# Mutating a minibinder against a SUKH-4 family immunity protein

The target was a SUKH-4 family immunity protein from Micromonospora.

Target sequence: MSEELHRLPAVELARLDLPDAAKAMLARGLPIEVTISDLMPTVFSSALGDGAVRATSTDASADGYVIGSIKDTFEPRVDLATFVLERGTGHVLLLDQSADREAGFVNSDIGSFLSCLNELLDIMAEARSFPGDDEAGERLSAALRSRIASVDPLAIQKDGYWGMWVDDLLVG

Starting binder: MARYSRYERLQLRRIARNFRRVRRHFEGVDPENFPEELLELAETTTNPYEARLFRKLYKYYDRFGFLDREEVEELLRPA

Backbone model:
């Protein structure tokens, strides 16, 4: 996999109220953009493109730093959800256009988030070899759930972000 | 009208945007018949990508149930 990354420089990292482990991951970098799904086109896209990170707005449902988003890729391109590192804790949270004001929990930390994203990308790549195969869908969705739980047990909630992708695999 | 969780709404937005990509096939089709039309289109199309998309959209409808008439009309409304 070609890995073009957006990285934060040391001067920017020094300004962030985040655990050292999260800062280390931001220094190592986030993928600029990776394709999650081709059939219903969806990508993860880093928000670190100018070597800086934006804080959430004062009226956002989470207090933290915007690190990326998922988007569809057909015209016009639309942000589906935004990922935030919670200030202080470094939890990964999700903001969407939901009527709910509370941010959703995604992962305990950015390292776990990136590991889960890589697990998803690997399983989605395998799924491309079995289009429309219900037995493969059941197997791969269960595998994703198991791999997410192994990386971060708190991330695998019934109605959580990763469950959305488990369901996507299950339906084919 | 049913309420959806945060992640259900995110998934429904994905579904709606992908349905708009194929909405020309549903002009003149009563929304009550969209699931049957999706299956029929999946069986008759010669485009393998569209066949997969129609089947996937059908399975999402099957899991979420039928949207009421107002929700389907909103999904089909021009951008």

Every structure and binding effect here was computed, not measured.

## Arg14Glu/Ile15Val/Arg17Tyr

On binder helix 1, Arg14 paired with target Asp168 and hydrogen-bonded to Thr42 and the Met40 backbone. Ile15 grazed target Met40, and Arg17 paired with target Asp72 beside Phe74 and Val78. Under these mutations, predicted binding was far worse. No reliable pose emerged, perhaps because two salt bridges went and glutamate would face an aspartate.

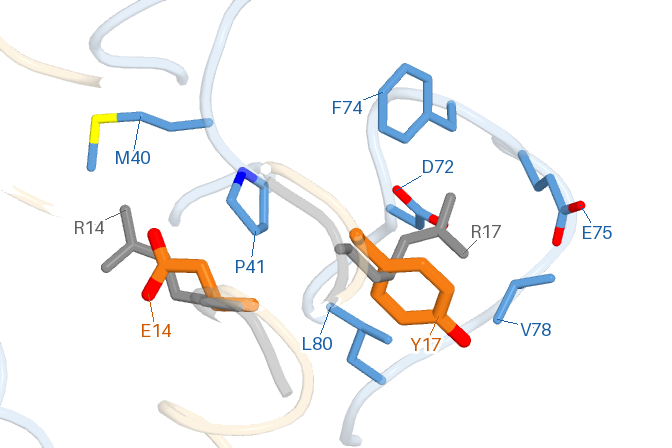
Arg17Tyr and Arg14Glu (old side chains gray, new orange) near target Met40, Asp72 and Phe74 (blue). Dashes in these pictures mark polar contacts in a single prediction; the text follows the consensus of the predictions, so the two can differ.

## Arg6His/Arg14Trp/Arg17Phe

Rings replaced the same two arginines and Arg6, which paired with target Asp96. The swap gave a far weaker predicted binder, again without a trustworthy pose. Aromatic bulk apparently could not replace charge at these acidic sites.

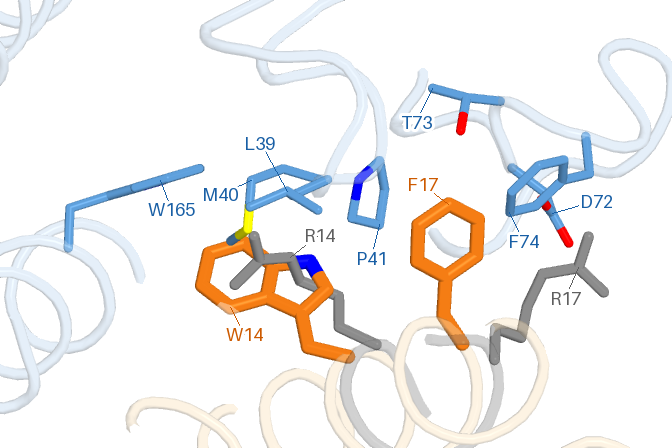
Arg14Trp and Arg17Phe near target Met40, Asp72 and Trp165.

## Arg17His/Asn18Phe/Tyr49Ser

Arg17 changed alongside Asn18, which rested on target Met40, and helix 3's Tyr49, which held target Leu39. With these mutations, the modelled binder bound far less avidly. His17 touched target Asp72 without a salt bridge, Phe18 met target Phe74, and Ser49 scarcely reached target Leu39. Either shortened side chain could have been costly.

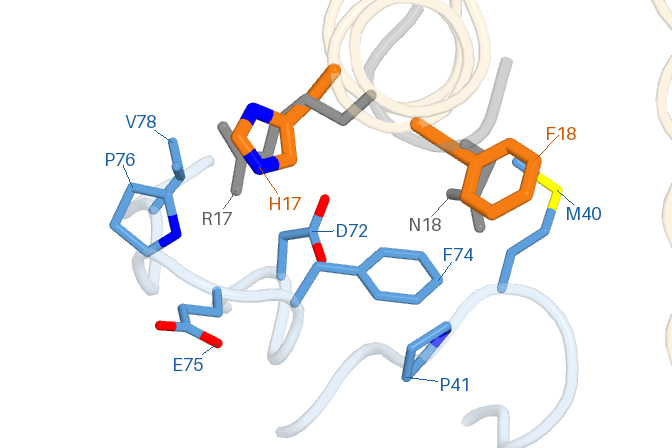
Arg17His and Asn18Phe near target Asp72, Phe74 and Val78.

## Arg6Gln/Tyr7Gly/Arg21Tyr

Still in the starting design, Arg6 paired with target Asp96, Tyr7 lay against target Leu94 and Tyr161, and Arg21 touched target Leu39, Pro41 and Phe74. The computed call was that binding went up, making this the best design so far.

Gln6 hydrogen-bonded to the target backbone at Leu94 and Gly104, Gly7 and Ser5 did so at Asp159, and Tyr21 leaned on target Phe74. Removing the ring at position 7 may have let the backbones approach, though no mutation was tested alone.

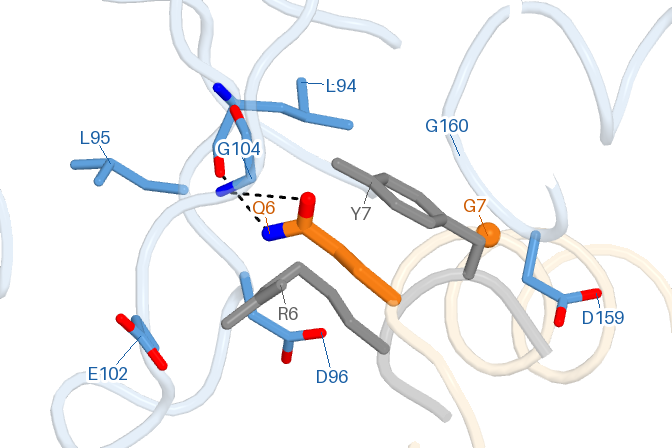
Arg6Gln and Tyr7Gly near target Leu94, Gly104 and Asp159.

## Arg9Val/Leu53Phe/Arg63Gln

In that new background, Arg9 paired with target Asp96, while on helix 3 Leu53 touched target Leu39 and Arg63 grazed target Asp167 and Val171. The best design so far remained the better predicted binder. Phe53 reached target Met40, but Val9 could not keep the salt bridge, a plausible cost.

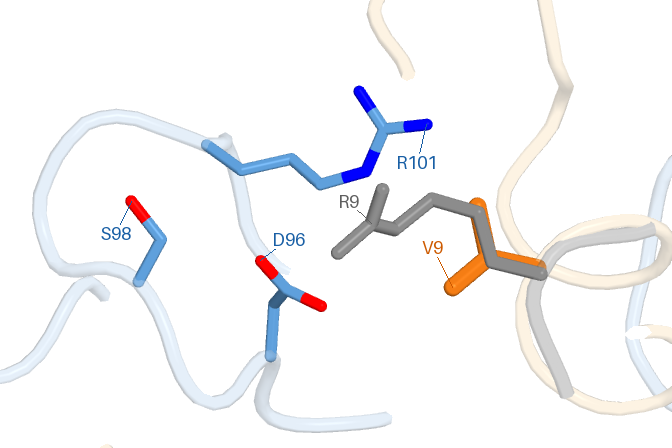
Arg9Val near target Asp96, Ser98 and Arg101.

## Arg9His/Arg13Glu/Leu57Ser

Arg9 and Arg13 both paired with target Asp96, and Leu57 covered target Met40. This candidate's computed affinity was far lower. His9 hydrogen-bonded to that aspartate, Glu13 kept only target Leu80, and Ser57 lost contact. Trading two positive charges for a negative one probably suited this acidic patch poorly.

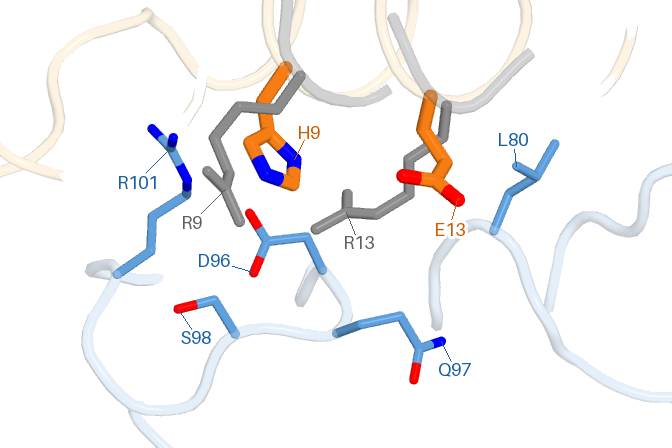
Arg13Glu and Arg9His near target Leu80, Asp96 and Gln97.

## Tyr4Phe/Arg14Lys/Ile15Thr

Tyr4, in the binder's opening loop, bonded through its backbone to target Arg101. Arg14 linked target Met40, Thr42 and Asp168, with Ile15 at the margin. Under these mutations, predicted binding was worse. Phe4 lost contact, Thr15 stayed marginal, and Lys14 only brushed the arginine's partners, suggesting that the site needed guanidinium's reach and hydrogen bonds as well as charge.

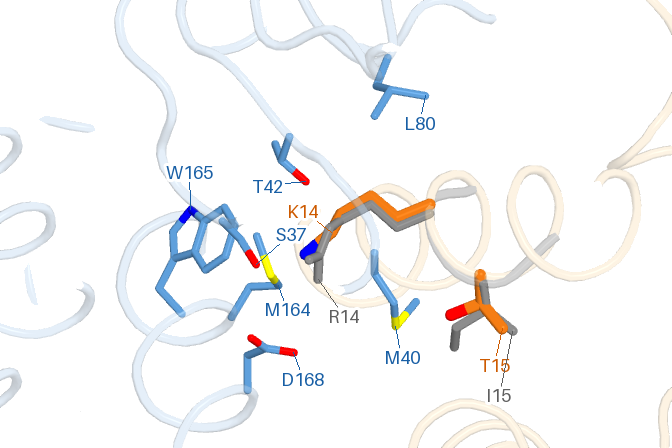
Arg14Lys and Ile15Thr near target Met40, Thr42 and Asp168.

## Gln6Arg/Leu10Ile/Tyr60Gln

Gln6 held the target backbone, Leu10 nestled among target Leu80, Tyr161 and Met164, and Tyr60 contacted target Met40, Asp168 and Val171. Swapping them left a weaker predicted binder. Arg6 found target Asp100 and Gln60 kept the hydrogen bond to target Asp168, but Ile10 shifted to target Ala81. Its branching near the backbone may have fitted the hydrophobic patch less well.

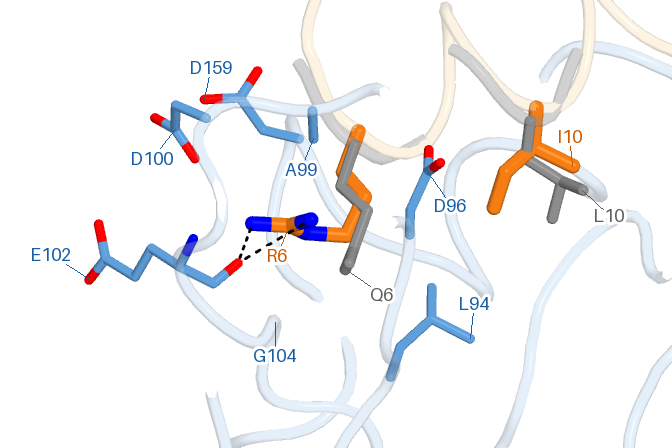
Gln6Arg and Leu10Ile near target Leu94, Asp100 and Gly104.

## Leu10Pro/Arg17Trp/Leu57Ile

Leu10 occupied that patch, Arg17 paired with target Asp72, and Leu57 touched target Met40. With these replaced, the binder was expected to bind less avidly. Trp17 packed without a salt bridge, and Ile57 lost contact. Pro10 touched target Ala81, Leu94 and Tyr161 but may have distorted the helix, since Gly7 lost its bond to target Asp159.

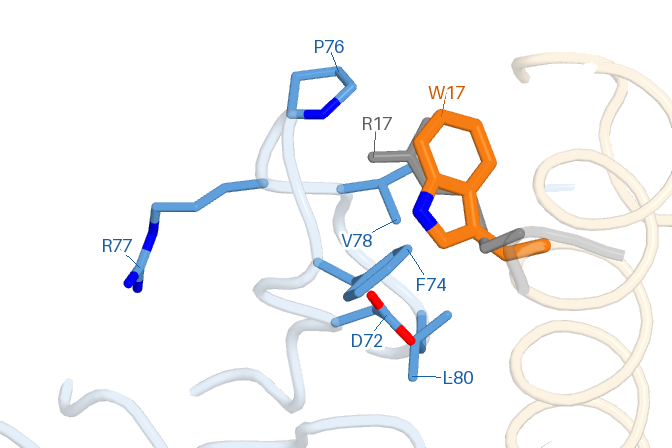
Arg17Trp near target Asp72, Pro76 and Val78.

## Leu10Val/Gln11Arg/Arg14Leu

Leu10 and Gln11 both lay against target Met164, and Gln11 and Arg14 both engaged target Asp168. The prediction had binding sharply down. Arg11 gained a salt bridge to target Asp167, but Val10 hardly reached its neighbors and Leu14 retained only target Met40. The new ion pair probably could not repay the lost packing and polar network.

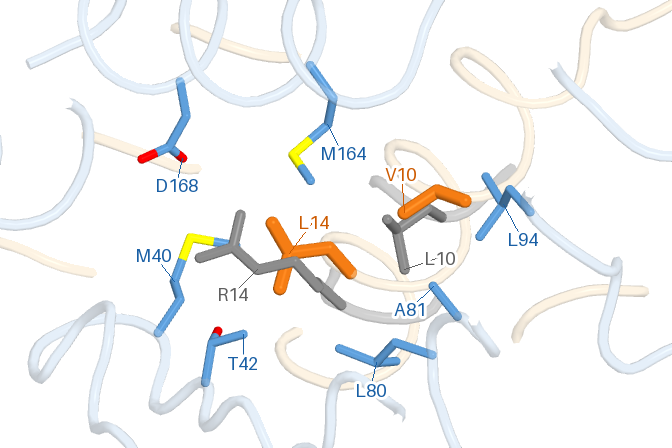
Arg14Leu and Leu10Val near target Met40, Met164 and Asp168.

## Arg9Lys/Lys56Arg/Arg63His

Arg9 paired with target Asp96, and Arg63 was peripheral. Lys56, on helix 3, lay across target Leu39, Met40 and Val171, bonding to Asp168 and the Gly172 backbone. The best design so far stayed much the better predicted binder.

Lys9 and Arg56 kept their salt bridges, although Arg56 left target Met40, His63 made no lasting contact, and bonds near the binder's N-terminus rearranged. These changes did not readily explain so large a drop.

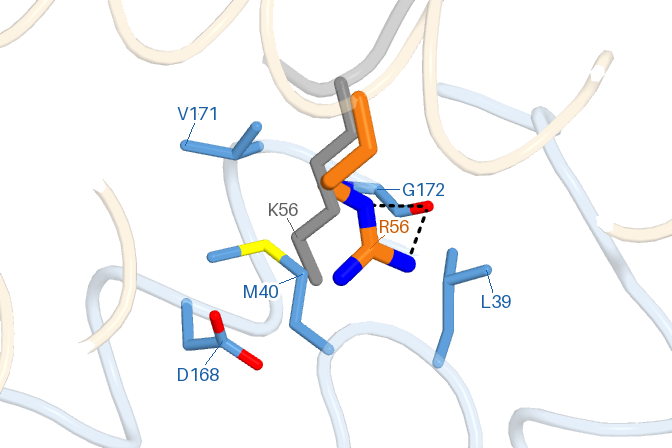
Lys56Arg near target Leu39, Met40 and Asp168.

## Leu10Ile/Arg17Glu/Lys56Arg

This candidate altered Leu10 in its hydrophobic patch, plus Arg17 and Lys56, the partners of target Asp72 and Asp168. Its modelled affinity was lower. Arg56 preserved the lysine's contacts, Ile10 lost target Leu80 and Tyr161, and Glu17 sat near target Asp72, where repulsion probably contributed.

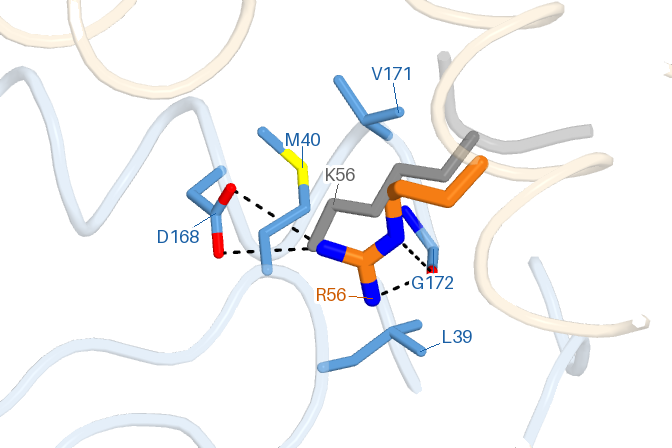
Lys56Arg near target Asp168, Val171 and Gly172.

## Glu8Ser/Lys56Asn/Ala79Leu

Glu8 sat near the like-charged target Asp159, Lys56 paired with target Asp168, and the binder's terminal Ala79 touched target Gln97. Under these mutations, predicted binding was far worse. Ser8 removed the charge conflict and Leu79 kept its contact, so suspicion fell on Asn56, seemingly too short and neutral to hold target Asp168 and Gly172.

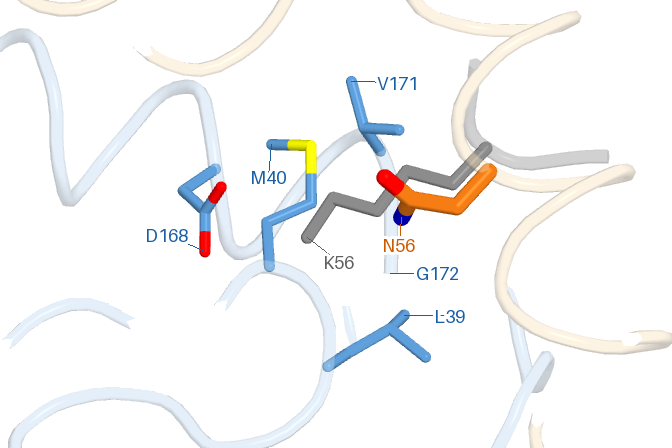
Lys56Asn near target Leu39, Asp168 and Gly172.

## Tyr4Phe/Tyr60Ala/Arg63Tyr

Tyr4's backbone bonded to target Arg101, Tyr60 touched target Met40 and Val171 while hydrogen-bonding to Asp168, and Arg63 skimmed the edge. The swap produced a stronger predicted binder, which became the best design so far.

Phe4 and Tyr63 made no persistent contact, and Ala60 merely grazed target Val171. The contacts did not explain the gain, but suggested that those of Tyr4 and Tyr60 were dispensable.

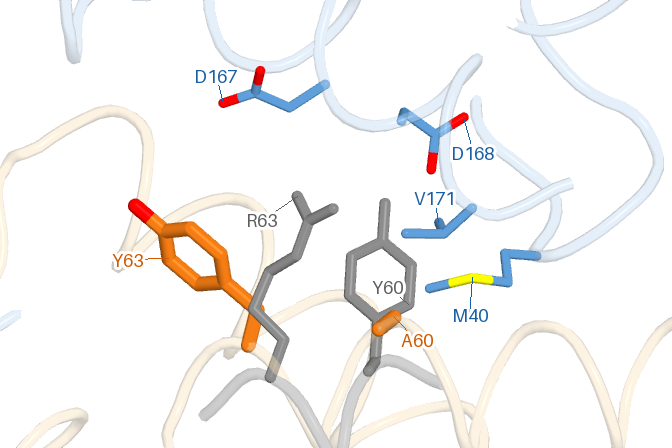
Tyr60Ala and Arg63Tyr near target Met40, Asp168 and Val171.

## Ala2Arg/Pro35Lys/Thr44Glu

In the updated binder, neither Ala2 in the opening loop nor Pro35 and Thr44 on helix 2 steadily touched the target. With these mutations, the binder was predicted to bind far less avidly. The replacements made no steady contact either, so the cause was presumably indirect, perhaps an altered fold.

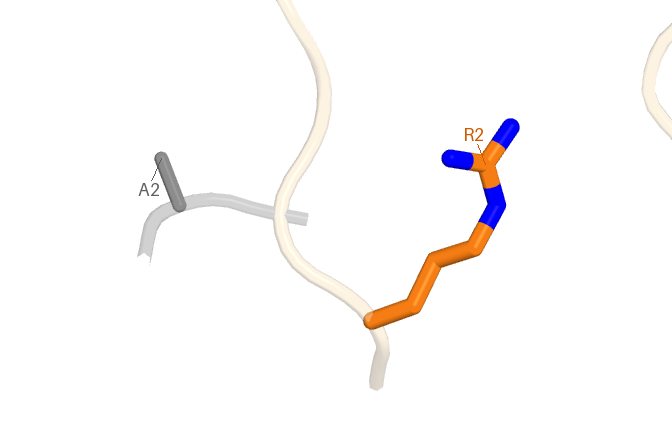
Ala2Arg, with the old binder overlaid on the new pose and no target residue close enough to draw.

## Gln11Leu/Ile15Val/Asn18Ala

Gln11 hydrogen-bonded to target Asp168, Ile15 grazed target Met40, and Asn18 touched target Met40 and Phe74. The computed call was that binding went down. Leu11 lay against target Met164 and Asp167, Val15 met target Met40, and Ala18 kept only target Phe74. The added hydrophobic contact may not have offset the lost hydrogen bond.

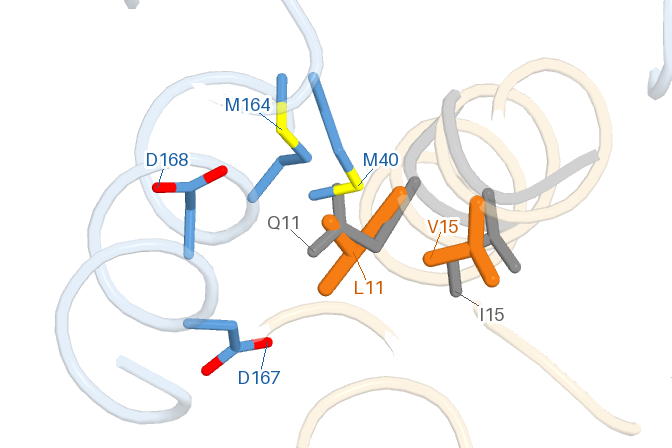
Gln11Leu and Ile15Val near target Met40, Met164 and Asp168.

## Arg6Gln/Tyr7Gly/Arg21Tyr plus Tyr4Phe/Tyr60Ala/Arg63Tyr

The best design overall carried these two sets of mutations. It had a confidently modelled interface and was predicted to bind far better than the start.

Final binder: MARFSQGERLQLRRIARNFRYVRRHFEGVDPENFPEELLELAETTTNPYEARLFRKLYKAYDYFGFLDREEVEELLRPA

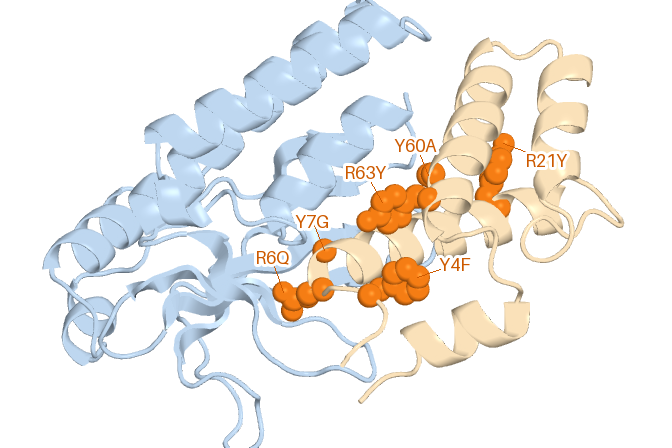
The final complex, with the target pale blue, the binder pale orange and the mutated side chains as orange spheres.

The predictions favored positive side chains on binder helices 1 and 3 facing the target's aspartates: Arg9 toward Asp96, Arg17 toward Asp72, and Arg14 and Lys56 toward Asp168. They also favored leucine at binder position 10, against target Leu80, Tyr161 and Met164, and retained Tyr49, Leu53 and Leu57 over target Leu39 and Met40. At the start of helix 1, Gln6 and a small Gly7 appeared to suit the target's exposed backbone, while binder position 60 needed no large side chain.

The predictions disfavored acids at binder positions 13, 14 and 17, and every candidate replacing Leu10, Arg14, Arg17 or Lys56 lost ground, even with conservative substitutions. Positions away from the interface were not automatically safe either. Because mutations always came in groups, each single-position preference remained an inference.